Designing a minibinder against L-2-amino-thiazoline-4-carboxylic acid hydrolase

The target is the enzyme L-2-amino-thiazoline-4-carboxylic acid hydrolase, or possibly one domain of it. Its site is largely helical, with adjoining strands and loops, and mixes charged and nonpolar side chains.

Target sequence: MSEKMYTEKEYLEGIRGATGERAVWFYLLMKEAEKLGANPDDICKEAIYGFGKMRGQKYNVADTPGKMAEMLYNSKGQKVFEMELVENTDENGVLKFHHCPLDAAWKEYGLTKEERKEICRLACYGDYGRVDCAQGVKLDFAQKCAHDDEVCELVFTKK

Starting binder, 64 residues: FFFFYDNDDEIDRLIDDAERMLREGKSKDEIIQYIKNKFDENSGDNPKQHLSLAENIYDYIASQ

This is the structural model for those sequences.
Amino acid sequence: MSEKMYTEKEYLEGIRGATGERAVWFYLLMKEAEKLGANPDDICKEAIYGFGKMRGQKYNVADTPGKMAEMLYNSKGQKVFEMELVENTDENGVLKFHHCPLDAAWKEYGLTKEERKEICRLACYGDYGRVDCAQGVKLDFAQKCAHDDEVCELVFTKK
Amino acid sequence: FFFFYDNDDEIDRLIDDAERMLREGKSKDEIIQYIKNKFDENSGDNPKQHLSLAENIYDYIASQ
């Protein structure tokens, strides 16, 4: 039984650290797979998109873009990604992430901007997988930290 | 991105709470209000959307 208490900052740093480790691992594995001749999109369409669909089963309750945005905002990631709920209407949902621990880890590891753009693109298969579980909602990214934008901006609209 | 984020989601906890309330014999209205209150607390004042979402979540749980 642990007696140690953590501050919110320590707790968030722990989660961001673990997320960052997985992000670097993802990059390294994808790099080695490409050296072996694998198509990265083929891998991510099966593995990353598929994982997104598996994790997103609960999002089938979201029958509007705003509901999708609400569901994602009300997640453990809210503080981890420093989420801002910008719009949550029947027609449009908009979230802004003021921090991306994946991109922070890729920067710290030393990836170039070009490398961060590409590995973030591949990681987004998981986001598309989650959102495709919702009813008639599509996701587009208007901004991405991995593109050196100030935020990640997720835009939810009707399909 | 948050796809790599953990498997212990606040929504999963909310669903677990609501499912427990159902097993304990709480009424549909009590469970929907609990769910709605959680969204009101976290997402600000959008009561129509939060109610509709809470109703959808309840229907999901009740169909299990």

All structures and outcomes here are computed, so every verdict on binding is a prediction, not a measurement. Each variant is made from and compared with the reference, the best design so far. Mutations always refer to the binder.

Binder loop residue N7 has no steady target contact, while N46, in another loop, hydrogen-bonds to target N88. Does N7R/N46Q hurt binding?

Prediction: No, it is essentially neutral, and the reference stays. R7 makes a backbone hydrogen bond to target K76 but lies against the like-charged target R55. Q46 touches N88 without the hydrogen bonds. Gains and losses may cancel.

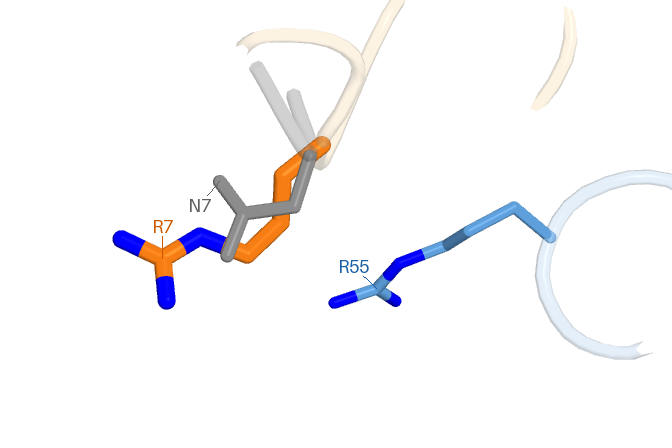
N7R beside target R55, with the old side chain gray, the new one orange and target residues blue. Here and below, any dashes link polar atoms that lie close in one sampled model; the description keeps to bonds found in a majority of the models.

In the binder's first helix, I11 rests against target K58, M71 and N74; in its third, S52 hydrogen-bonds to target K67. Is I11M/S52Q a help, a hindrance or neither?

Prediction: A hindrance. The variant cannot be placed reliably on the target, so its contacts are unknown, and either mutation could be responsible.

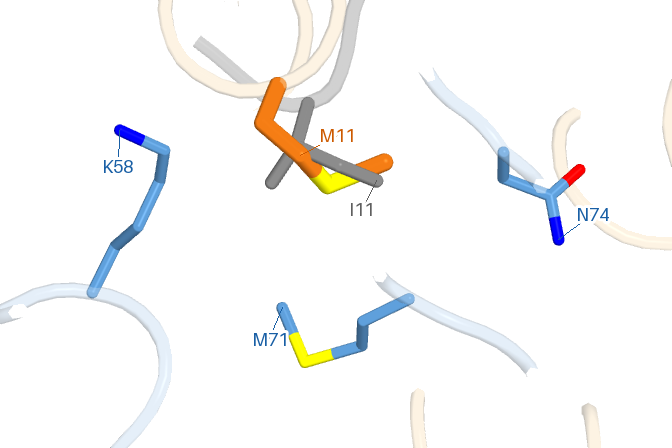
I11M with target K58, M71 and N74.

Binder I15, in the first helix, only grazes target K58, and Y60, in the third, lies against target N60 and V61. Is I15F/Y60R a better binder than the reference?

Prediction: Yes, it is the better binder and becomes the reference. F15 packs against K58. R60 contacts K58 and V61 and hydrogen-bonds to target N60 and the backbone of target Q57. The ring may fill space that isoleucine leaves open, though the two mutations' effects cannot be separated.

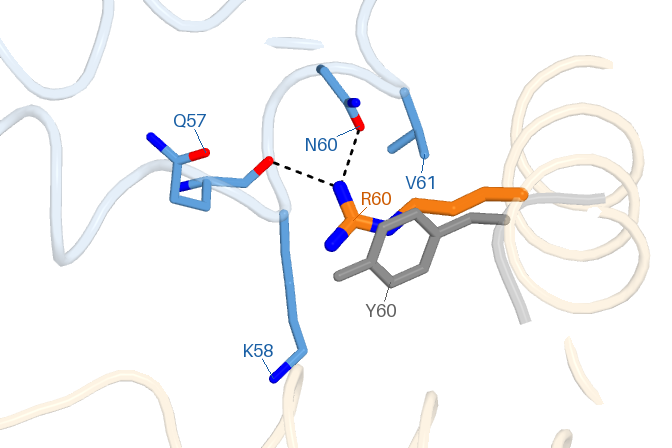
Y60R with target Q57, K58, N60 and V61.

On the binder's third helix, H50 hydrogen-bonds to target E70, while R60 reaches target Q57, K58, N60 and V61. Does H50N/R60Y hurt binding?

Prediction: No, it helps, and both mutations carry forward. N50 only brushes E70, and the restored Y60 rests on V61, while binder F15 now also reaches target V61 and M71. Better seating of that ring may outweigh the lost hydrogen bonds.

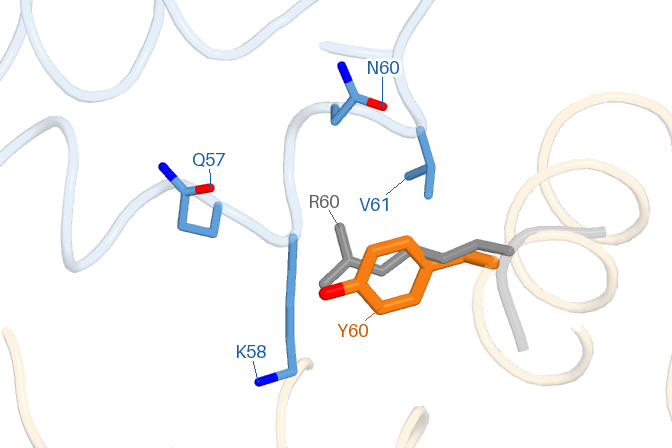
R60Y with target Q57, K58, N60 and V61.

Binder loop residue N46 hydrogen-bonds to the backbone of target N88. What is the verdict on N46R: help, hindrance or neither?

Prediction: A hindrance. R46 touches and hydrogen-bonds to N88, but no longer to its backbone, and binder S43 loses contacts with target Y73 and N74. The long side chain may unsettle this loop.

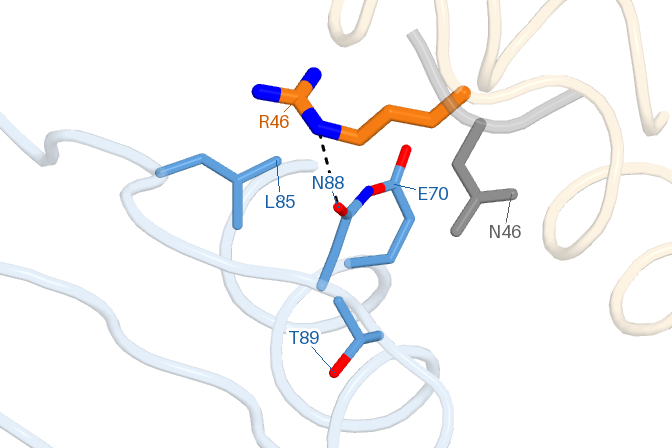
N46R with target E70, L85, N88 and T89.

D8, in the binder's opening loop, makes a backbone hydrogen bond to target K76. Does the D8W version bind better than the reference?

Prediction: No, it is a poorer binder. W8 keeps that bond but adds no contact, and binder F1 and F2 lose some packing. The large ring appears to find nothing to lie against.

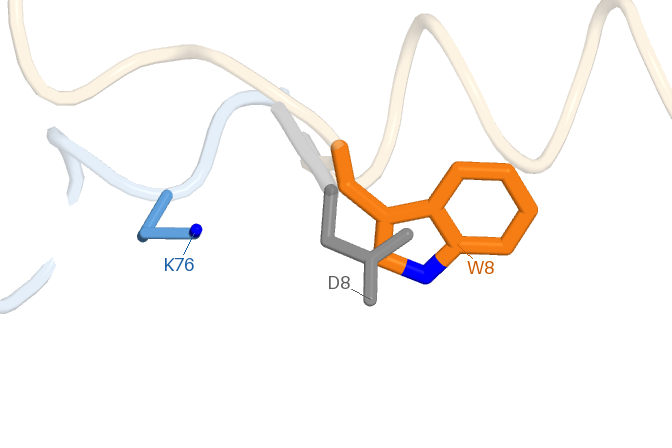
D8W with target K76.

N56, on the binder's third helix, touches target V61 and hydrogen-bonds to its backbone and to target D63. Does N56V weaken binding?

Prediction: Yes, binding suffers greatly, and no dependable bound arrangement emerges. Valine's side chain cannot form either hydrogen bond, which probably removes an important anchor.

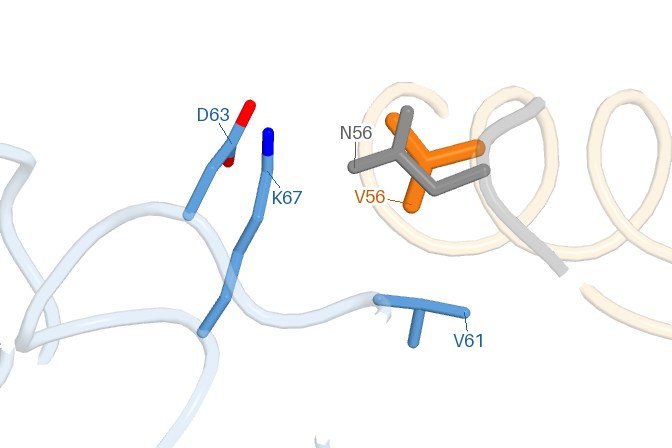
N56V with target V61, D63 and K67.

Binder loop residue F4 sits against target K76, G77 and F81, while L53, on the third helix, contacts target V61, K67, E70 and M71. Does F4I/L53V help, hinder or do neither?

Prediction: It hinders severely. I4 lies by target T19 and R22 instead, V53 reaches only K67 and M71, and binder F15 loses M71. The smaller side chains probably loosen the packing, though neither can be blamed alone.

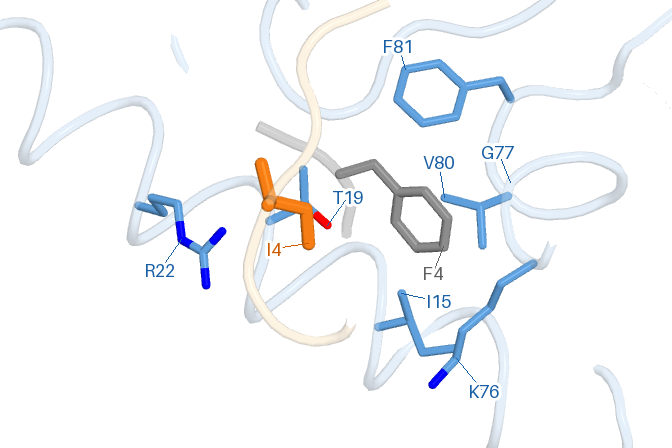
F4I with target I15, T19, R22, K76, G77, V80 and F81.

Binder loop residue F2 touches target I48, A123 and G126 and makes a backbone hydrogen bond to target D127. Binder L53 sits among target V61, K67, E70 and M71. Is F2Y/L53Q a better binder than the reference?

Prediction: No, it is far poorer, and its position on the target is uncertain. Both mutations add polar groups where nonpolar side chains pack, and burying either could be costly.

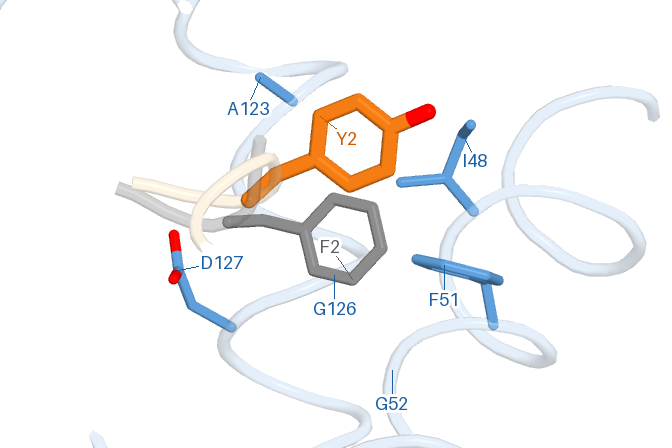
F2Y with target I48, F51, G52, A123, G126 and D127.

On the binder's first helix, D12 forms a salt bridge with target K58; on its third, S52 hydrogen-bonds to target K67. Does D12N/S52A hurt binding?

Prediction: Yes, binding suffers. N12 keeps a hydrogen bond to K58 without the charge pairing, and A52 scarcely reaches K67. A looser hold on either lysine could explain the decline.

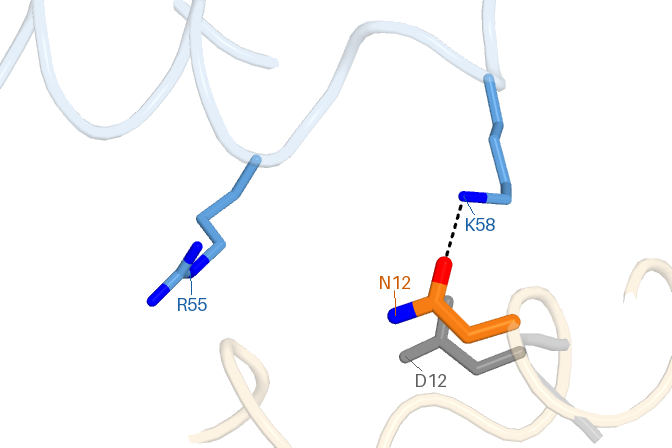
D12N with target R55 and K58.

F15, on the binder's first helix, nestles against target K58, V61 and M71. Is F15W a help, a hindrance or neither?

Prediction: A major hindrance. W15 touches the same residues, but the binder shifts, and its N56 loses packing against V61. Tryptophan seems too bulky for this space.

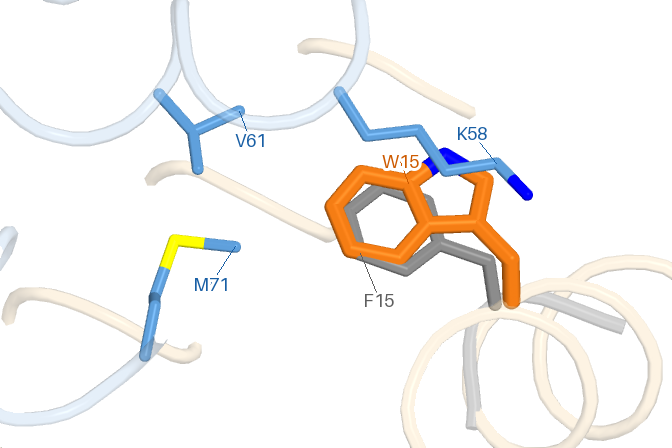
F15W with target K58, V61 and M71.

Binder loop residue D45 makes only glancing contact with target N88. Does the D45Y version bind better than the reference?

Prediction: No, it is a poorer binder. Y45 hardly engages N88 either. Binder S43 loses its hydrogen bond to target N74 while packing appears elsewhere, so the contacts offer no clear explanation.

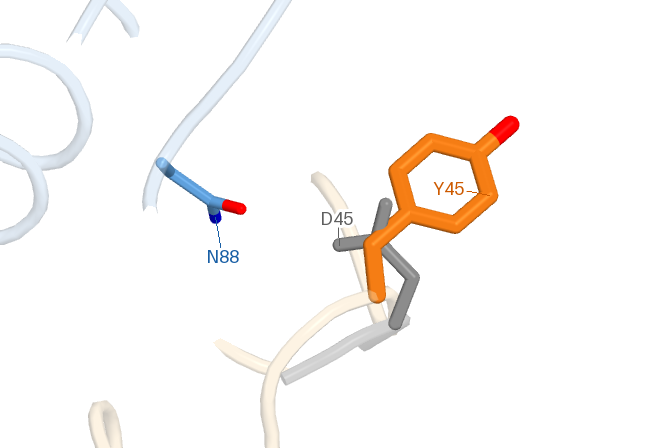
D45Y with target N88.

Binder loop residue D8 holds target K76 through a backbone hydrogen bond. Does D8K harm binding?

Prediction: Yes, binding suffers. The bond survives, so contacts do not explain the result. Since tryptophan also does worse here, aspartate may matter for the loop's shape or for its negative charge near K76.

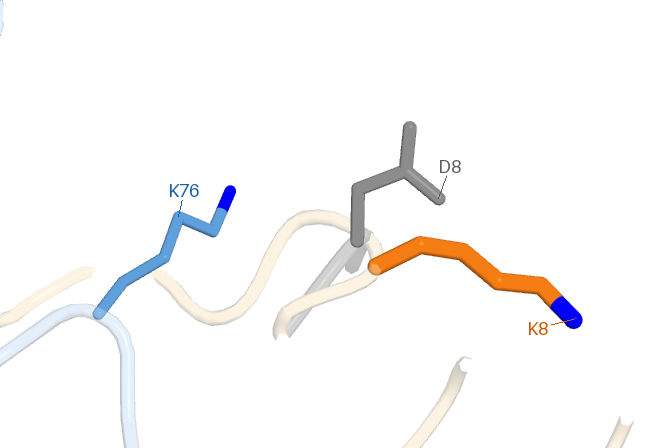
D8K with target K76.

The ring of binder F15 covers target K58, V61 and M71. What is the verdict on F15D: help, hindrance or neither?

Prediction: A severe hindrance, with no trustworthy placement of the binder. Aspartate could in principle pair with K58, but a short, charged side chain is probably a poor match for nonpolar V61 and M71.

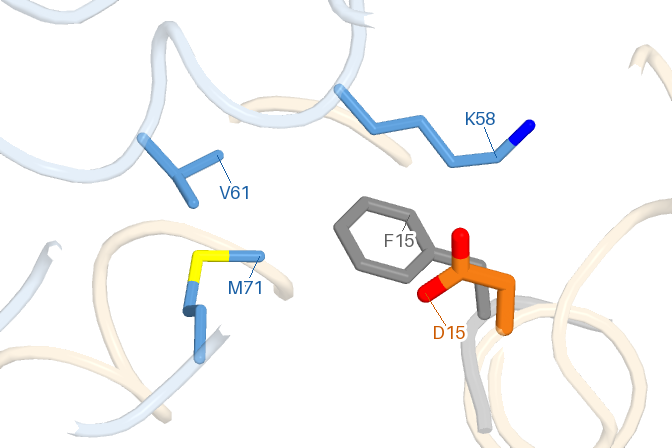
F15D laid onto the reference's pose, with target K58, V61 and M71.

Q49, on the binder's third helix, touches target G66 and K67 and hydrogen-bonds to the target backbone at G66, K67 and N88. Is Q49L a better binder than the reference?

Prediction: Yes, it is the better binder and becomes the reference. L49 fits against target G66, K67, E70, N88 and T89. These residues offer carbon surfaces despite their polar groups, and covering them apparently outweighs the lost hydrogen bonds.

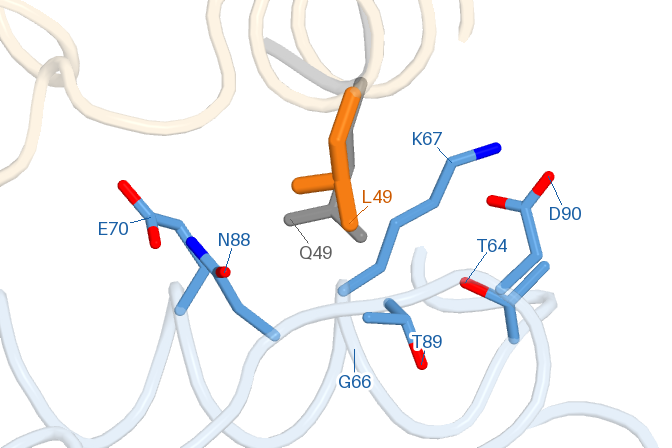
Q49L with target T64, G66, K67, E70, N88, T89 and D90.

Binder loop residue Y5 leans on target K76, while binder L49 contacts target G66, K67, E70, N88 and T89. Does Y5T/L49Q hurt binding?

Prediction: Yes, binding suffers, and the reference stays. T5 instead touches and hydrogen-bonds to target R22. Q49 regains hydrogen bonds to the target backbone but gives up E70 and T89. Losing leucine probably contributes, given its benefit alone; the effect of Y5T is unresolved.

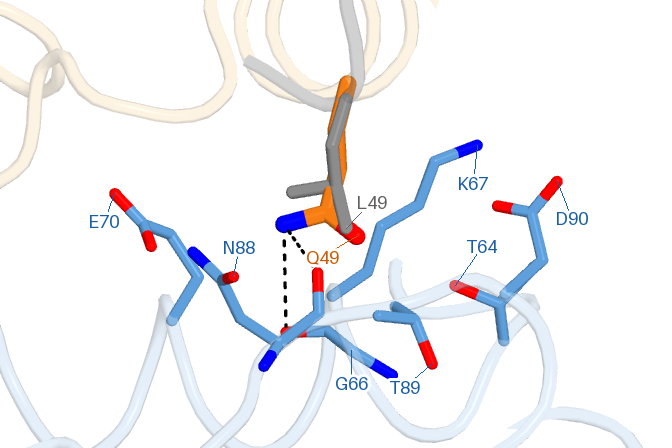
L49Q with target T64, G66, K67, E70, N88, T89 and D90.

The best design overall carries I15F/Q49L/H50N. It is predicted to bind far better than the start, and its interface is modelled with confidence.

Final sequence: FFFFYDNDDEIDRLFDDAERMLREGKSKDEIIQYIKNKFDENSGDNPKLNLSLAENIYDYIASQ

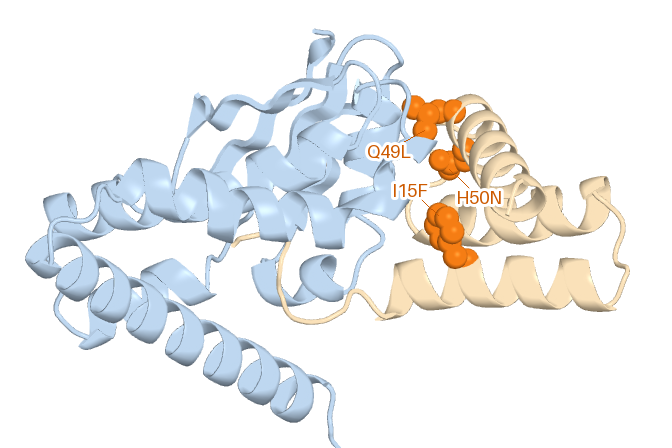
The final complex, with the target pale blue, the binder pale orange and the side chains changed by I15F/Q49L/H50N as orange spheres.

The predictions favor a binder that lays well-sized nonpolar side chains over target K58, V61, K67 and M71. Binder F15 and L53 cover this patch, supported by I11, I57 and Y60, while L49 extends the packing toward target N88 and T89. Position 15 prefers phenylalanine to either tryptophan or aspartate, and position 49 prefers leucine to glutamine. Leucine also looks preferable at 53, although its replacements come only with other mutations.

Around that packing, the predictions favor short polar side chains, most clearly binder N56 against target V61 and D63. With less direct evidence, they support binder D12 for target K58, S52 for target K67, and N50, which hydrogen-bonds to target E70 in the final model. In the binder's loops, they favor keeping D8, D45 and N46, and avoiding tryptophan or lysine at 8, tyrosine at 45 and arginine at 46.